Interviewer: The target is a bacterial molybdenum cofactor carrier: MALTIVSGGQSGVDRAALDAAMALGLDVVGWCPAHRWAEDGPIPGRYPLRETPSADPAERTRWNVRDSDATLVVAPAAPSGGTALTLEVAHDLGRPRLVVPPDPDRLGEAADWAAHVVPEAGRLNVAGPRESEAPGVYVAARAWLTDLFTRLRQR

The starting design is a 70-residue minibinder: QSKEFDEKMRRGNAILLEFFNENGTLNPEALEKYDDEELIELLLEIKKAWSNKDFEKYFEVADKIEEKLQ

Predicted complex (target, then binder):
Amino acid sequence: MALTIVSGGQSGVDRAALDAAMALGLDVVGWCPAHRWAEDGPIPGRYPLRETPSADPAERTRWNVRDSDATLVVAPAAPSGGTALTLEVAHDLGRPRLVVPPDPDRLGEAADWAAHVVPEAGRLNVAGPRESEAPGVYVAARAWLTDLFTRLRQR
Amino acid sequence: QSKEFDEKMRRGNAILLEFFNENGTLNPEALEKYDDEELIELLLEIKKAWSNKDFEKYFEVADKIEEKLQ
Repeated sequence: MALTIVSGGQSGVDRAALDAAMALGLDVVGWCPAHRWAEDGPIPGRYPLRETPSADPAERTRWNVRDSDATLVVAPAAPSGGTALTLEVAHDLGRPRLVVPPDPDRLGEAADWAAHVVPEAGRLNVAGPRESEAPGVYVAARAWLTDLFTRLRQR
Repeated sequence: QSKEFDEKMRRGNAILLEFFNENGTLNPEALEKYDDEELIELLLEIKKAWSNKDFEKYFEVADKIEEKLQ
């Protein structure tokens, strides 16, 4: 088991990545805001996330991109808000990035990309909208990410 | 963050974790033994304050909830 999944713990895509990875037995890490802030309540303690000094979500976003080899954004529509910040930070730090919807037709593209840019024992940051920004995204992203991580774990 | 602020956050967060499911909805089993409509209103209020990052209000409502739980 070599791949580590990085997430900020927010509702929606962040939470989906944690749940998908943990269900598959992958290592997970990540930074979350001070006091484990997420829109749906404090991030449950079972997620092994560390708090940044600031409650500003931008700080944990920067630290998660910084601490990863690559950043995957899973978004049903054009990124905005914190998701757009994630892309900007990845660009500024020269980290590979990919934006895809949680569409089965895009799974192969995402798998090929991740295999190229994330080393075998590397870290993949996963980001995307909060559940409130894209209702239903947690369920869609969890299913899609489970398929992705299954392919990536088999290396 | 001051030690006092962190303590107040921890107390409020414990309330949220006790009375709300992970999906953000009220936990009816946690409320069953209290039978108190005002407690429900306070819980909805503290959840809203959390979501808005209105921590002054968050601490104020947490104090009121703790008084009712005594």

How does it sit?

Designer: Every structure and outcome here is a computed prediction, untested by experiment. The binder lies against a target loop. On its first helix, Phe5, Asp6 and Met9 surround target His35, while Asn13 hydrogen-bonds to that residue's backbone and joins Leu16 against target Pro42. Binder Glu22 rests on target Pro44 and forms a salt bridge with Arg46.

On the third helix, Trp50 covers target Trp37, Gly41 and Pro42 and hydrogen-bonds to Trp37 and Ala38. Binder Lys47 and Ser51 bond to the backbones of target Asp40 and Glu39, respectively, and the binder's loop residue Lys53 leans on target Trp37.

Interviewer: Take the best design so far as each step's parent. Would K47T with K53I bind more weakly or more strongly?

Designer: Much more weakly, the prediction says. Threonine is probably too short for the lysine's bond to target Asp40, and isoleucine may fit target Trp37 differently. No reliable pose emerges to check either idea.

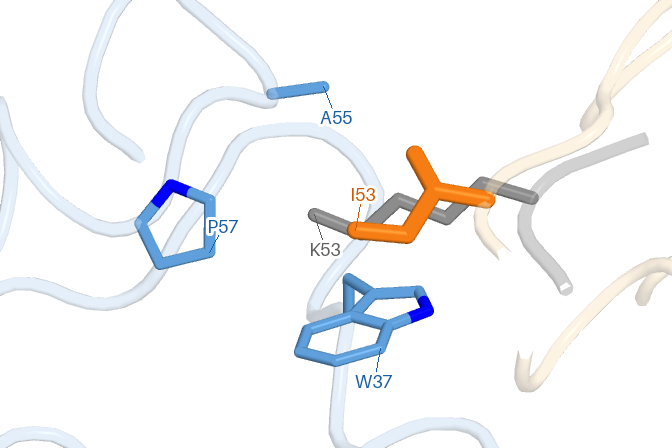
K53I, with the old side chain gray, the new one orange, and target Trp37, Ala55 and Pro57 blue. Only one of the repeated predictions is pictured each time, with dashes for its possible hydrogen bonds; a bond that most other predictions lack is treated as absent in the text.

Interviewer: Is E22P with K53R tolerated without loss of affinity?

Designer: No, predicted affinity drops. Arginine keeps the charge beside target Trp37, but proline cannot pair with target Arg46 and constrains the binder's loop. That may explain it, though the variant's placement is uncertain.

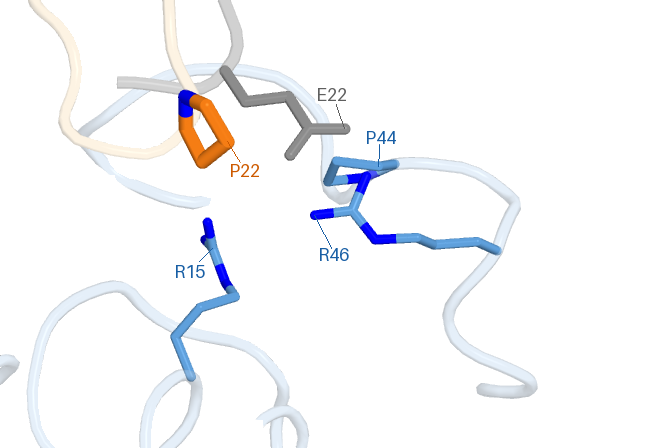
E22P beside target Arg15, Pro44 and Arg46.

Interviewer: After D6H with E22P, does the binder attach better?

Designer: No, it is expected to attach less well, with no clear pose. The acid facing target Arg46 is gone again, but the substitution beside target His35 could also contribute.

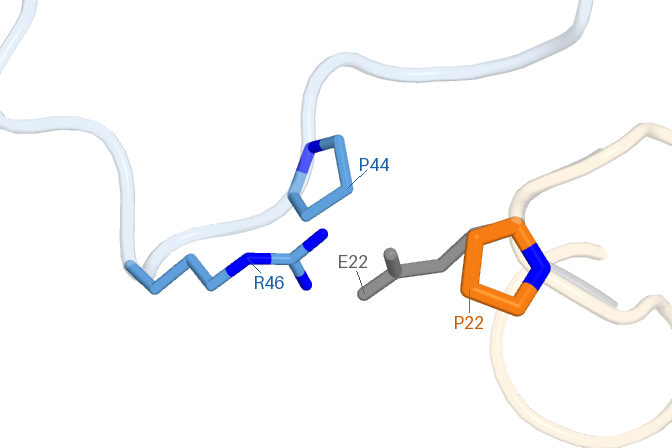
E22P with target Pro44 and Arg46.

Interviewer: Would F5L with E22I strengthen the grip?

Designer: No, the modelled grip weakens sharply. The pair removes both the ring against target His35 and the charge facing Arg46. Either could matter, and the new contacts are unresolved.

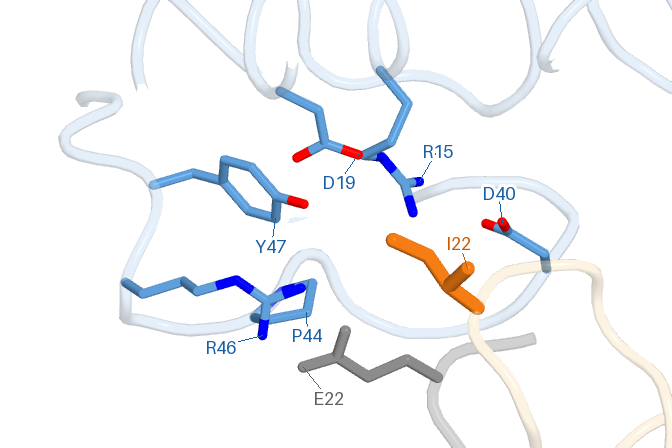
E22I among target Arg15, Pro44, Arg46 and Tyr47.

Interviewer: Does M9N alone improve binding?

Designer: No, predicted binding is far worse. Methionine lay against target His35, and the shorter, polar asparagine probably cannot replace that packing, although there is no dependable pose to inspect.

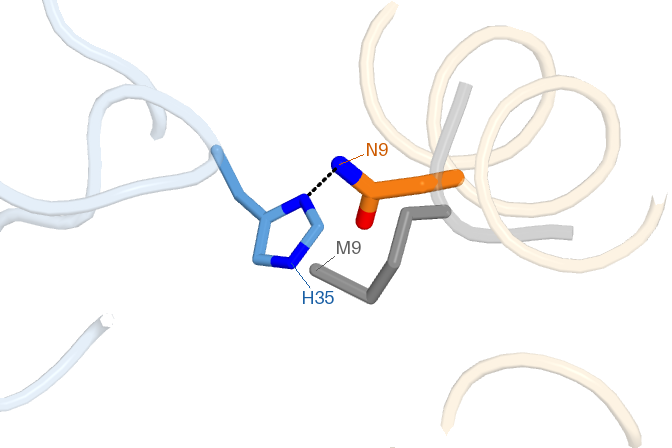
M9N next to target His35.

Interviewer: Would K53Y bind more weakly than the parent, or more strongly?

Designer: Far more weakly, by prediction. A bulky ring may not fit where the flexible lysine met target Trp37, but the variant cannot be placed reliably.

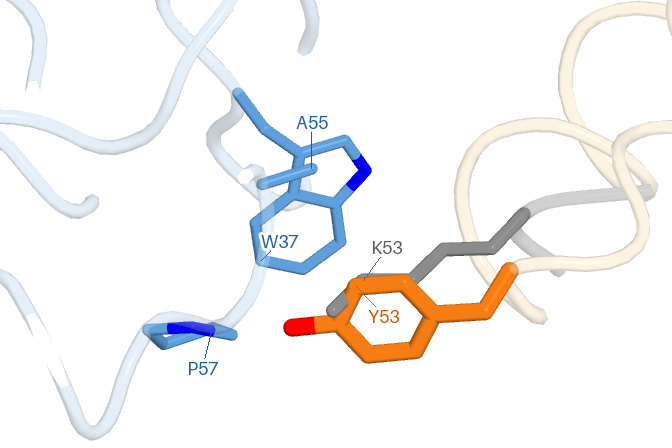
K53Y near target Trp37, Ala55 and Pro57.

Interviewer: Is S51R tolerated?

Designer: Yes, and predicted affinity even improves. Serine bonded to the backbone of target Glu39, whereas arginine lies against that residue and forms a salt bridge with it. Reach and complementary charge probably help, even as binder Asp6 leaves target His35. This becomes the parent.

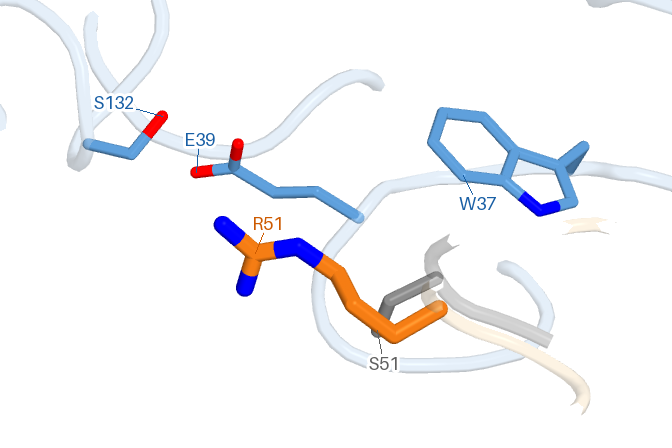
S51R with target Trp37, Glu39 and Ser132.

Interviewer: Does the binder attach better after M9Y with R51H?

Designer: No, it is predicted to attach far less well, without a settled pose. Histidine probably gives up the salt bridge to target Glu39, while tyrosine may crowd target His35.

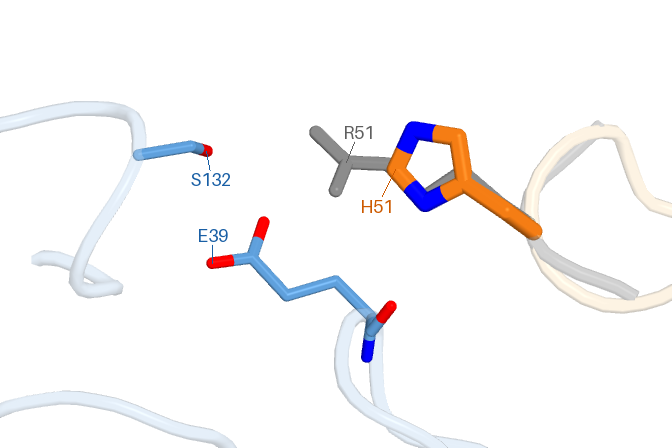
R51H near target Glu39 and Ser132, with the variant laid onto the earlier design's pose.

Interviewer: Would L16Y with K53M strengthen the grip?

Designer: Yes, computed binding strengthens, and both carry forward. Tyr16 extends the leucine's contact with target Pro42 to Gly41, and Met53 keeps target Trp37 while adding Pro57. Binder Phe55 also settles against target His35 and Trp37. Broader packing seems to outweigh the losses: the hydrogen bonds from binder Asn13 and Lys47, and binder Leu17's contact with target Pro42. Neither substitution can take sole credit.

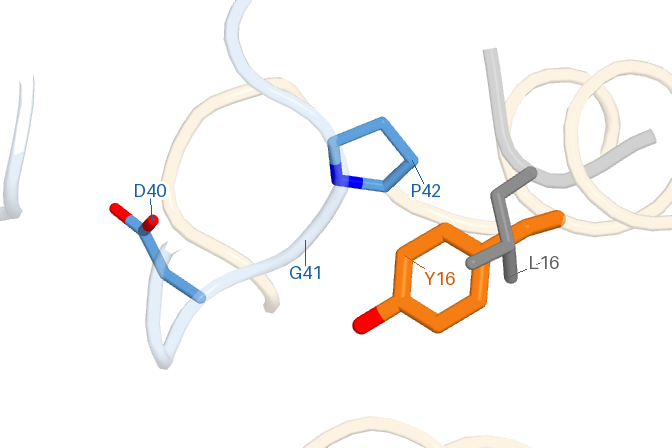
L16Y beside target Asp40, Gly41 and Pro42.

Interviewer: Does R51H by itself improve binding?

Designer: No, modelled binding is worse. The salt bridge to target Glu39 disappears, and histidine only grazes Glu39 and Trp37, probably being too short and mostly uncharged. Binder Phe55 also loses target Trp37.

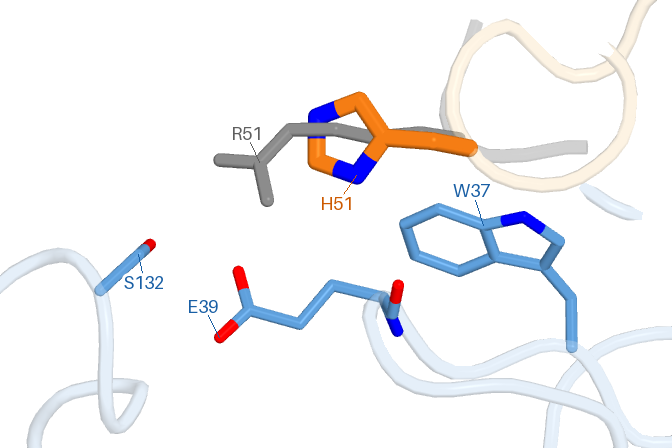
R51H with target Trp37, Glu39 and Ser132.

Interviewer: Would M9Y with E22I be weaker or stronger?

Designer: Much weaker, as computed. Tyr9 still meets target His35, but binder Phe5 no longer does. Ile22 touches target Arg15, Pro44 and Tyr47, and binder Trp50 gains target Arg36, yet the salt bridge to Arg46 is gone. The added packing apparently cannot compensate.

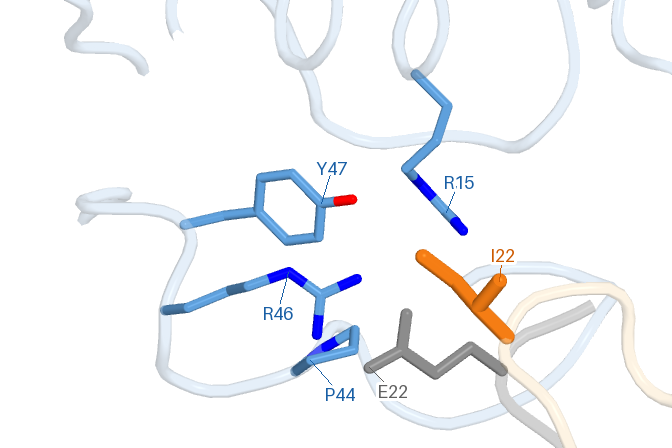
E22I among target Arg15, Pro44, Arg46 and Tyr47.

Interviewer: Is Q1E with N13Q tolerated?

Designer: Yes, with predicted affinity about unchanged, so the parent stays. Binder position 1 has no lasting contact either way, and Gln13 rests on target Pro42 as asparagine did. Binder Trp50 picks up target His35 without evident benefit.

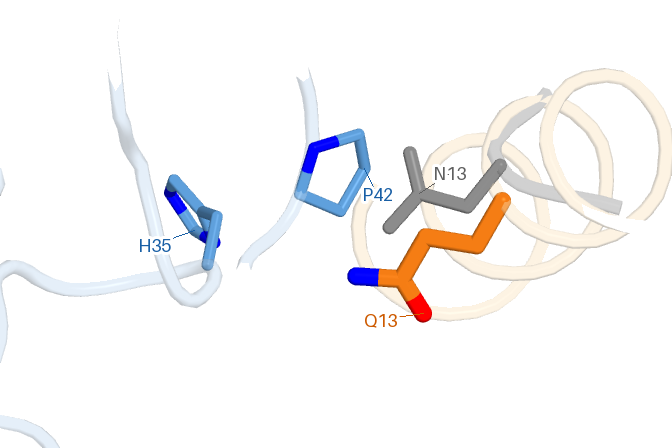
N13Q with target His35 and Pro42.

Interviewer: After F5G with R51M, does it attach better?

Designer: No, it is expected to attach far less well. Glycine abandons target His35, and methionine merely brushes target Trp37 and Glu39, with no salt bridge. Glycine may also loosen the first helix.

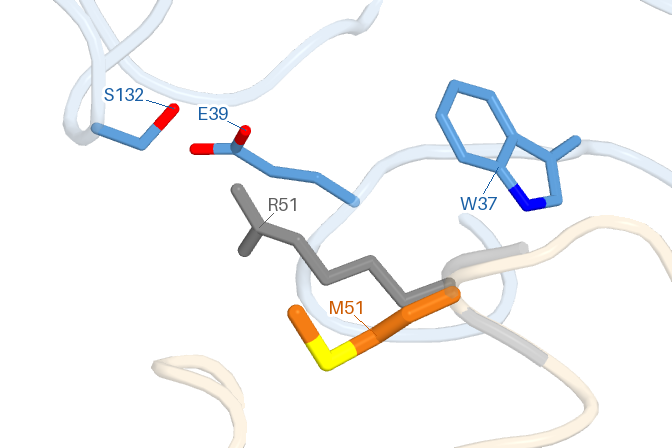
R51M near target Trp37, Glu39 and Ser132.

Interviewer: Would F5K with M53I strengthen the grip?

Designer: No, the predicted grip is much weaker. Lys5 does not hold target His35 as the ring did, and Ile53 keeps target Trp37 but loses Pro57. Reduced packing at either site could be responsible.

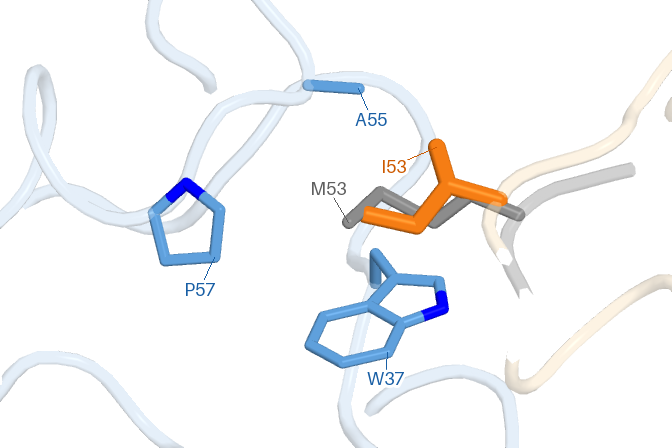
M53I beside target Trp37, Ala55 and Pro57.

Interviewer: Does N13G with Y16E improve binding?

Designer: No, computed binding falls steeply, leaving no trustworthy pose. Both original side chains lay against target Pro42. Glycine offers none, and glutamate replaces a ring with a charge that nearby target Asp40 might repel.

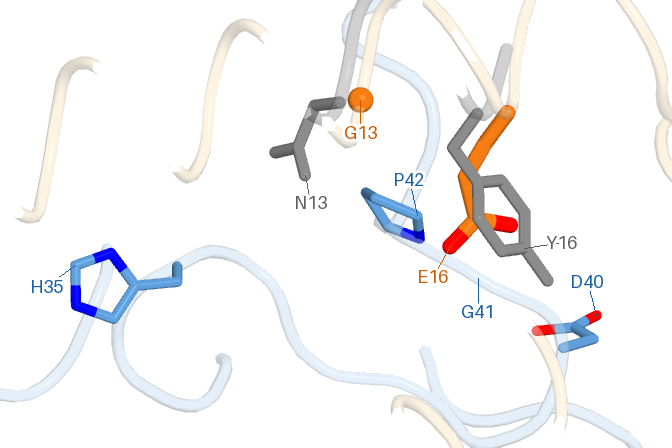
Y16E and N13G with target His35, Asp40, Gly41 and Pro42.

Interviewer: Would N13Q with Y58F be weaker or stronger?

Designer: Stronger, by prediction, and both carry forward. Gln13 keeps target Pro42 and now bonds to the backbone of His35. Binder Tyr58 only grazed target Pro42, and Phe58 has no lasting contact. Binder Leu17 returns to target Pro42, and binder Gly24 bonds backbone to backbone with target Asp40. Since N13Q made little difference alongside Q1E, the gain may depend on Y58F or on the combination.

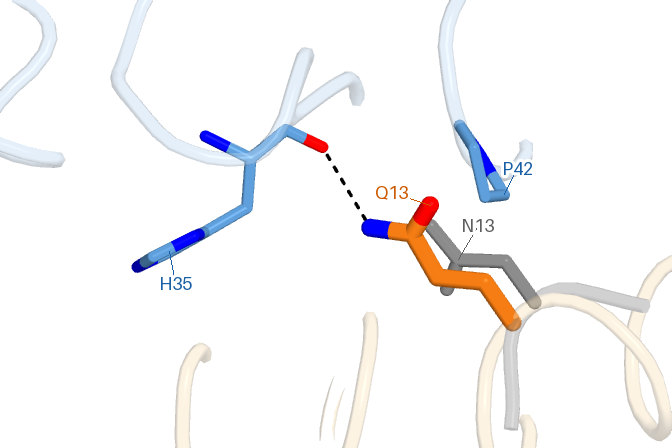
N13Q beside target His35 and Pro42.

Interviewer: Is N23G with M53K tolerated?

Designer: No, predicted affinity is lower. Asn23 hardly met target Asp40; Gly23 bonds to it through its backbone, and binder Tyr16 bonds to it too, but Gly24's bond is lost. Lys53 keeps target Trp37 while losing the contact methionine makes with Ala55 in this parent. Either change could account for the drop.

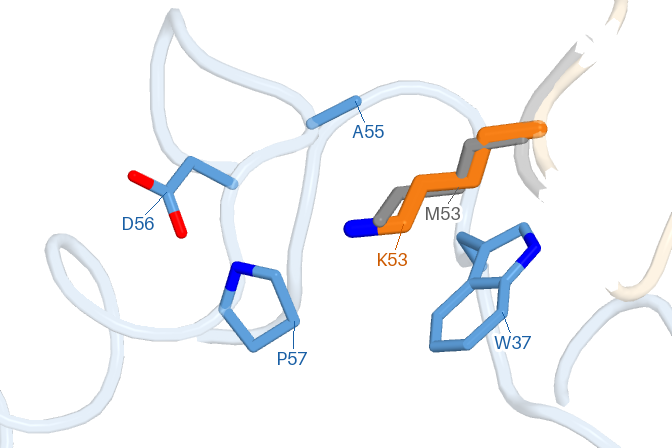
M53K near target Trp37, Ala55, Asp56 and Pro57.

Interviewer: After L17F with E22L, does it attach better?

Designer: No, modelled attachment is far poorer. Phe17 adds target Pro44 to its Pro42 contact, while Leu22 keeps Pro44 but cannot pair with Arg46. The bonds from binder Gly24 to target Asp40 and binder Arg51 to target Ser132 also vanish. Extra hydrophobic contact seems a poor exchange for these polar links.

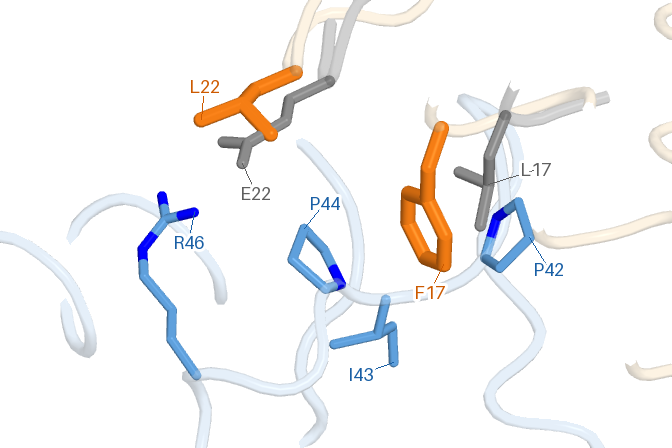
E22L and L17F with target Pro42, Ile43, Pro44 and Arg46.

Interviewer: Which design is best overall?

Designer: The one carrying N13Q, L16Y, S51R, K53M and Y58F, predicted to bind far better than the start: QSKEFDEKMRRGQAIYLEFFNENGTLNPEALEKYDDEELIELLLEIKKAWRNMDFEKFFEVADKIEEKLQ

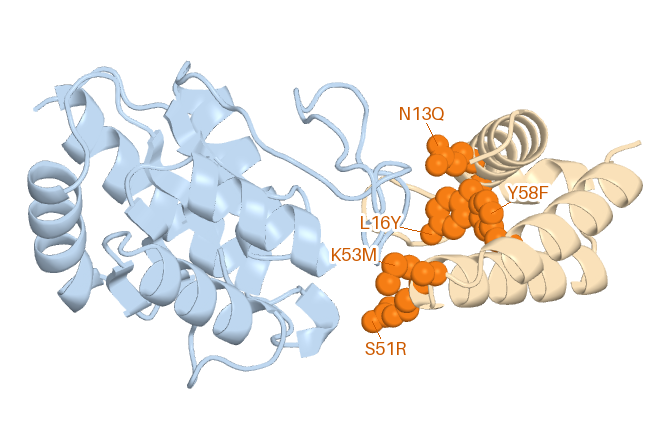
The whole final complex, with the target pale blue, the binder pale orange, and side chains that differ from the start as orange spheres.

Interviewer: What does this target want from a binder?

Designer: The predictions favor aromatic and hydrophobic cover for the target's loop: binder Phe5, Met9 and Phe55 around target His35; binder Trp50, Met53 and Phe55 on target Trp37; and binder Tyr16, Leu17 and Trp50 over target Pro42. Hydrogen bonds from binder Gln13, Gly24 and Trp50 engage the loop's backbone, though Trp50's importance rests on its contacts alone, since no step changes it.

They also favor complementary charges: a long, positive Arg51 for target Glu39, and an acidic Glu22 for target Arg46. Every replacement of Glu22 fares worse, although each comes with another substitution. The predictions argue against trading those charges for hydrophobic contact, removing the ring at binder position 5, or placing asparagine at 9. At 53 they lean toward a flexible, unbranched methionine and away from a bulky tyrosine.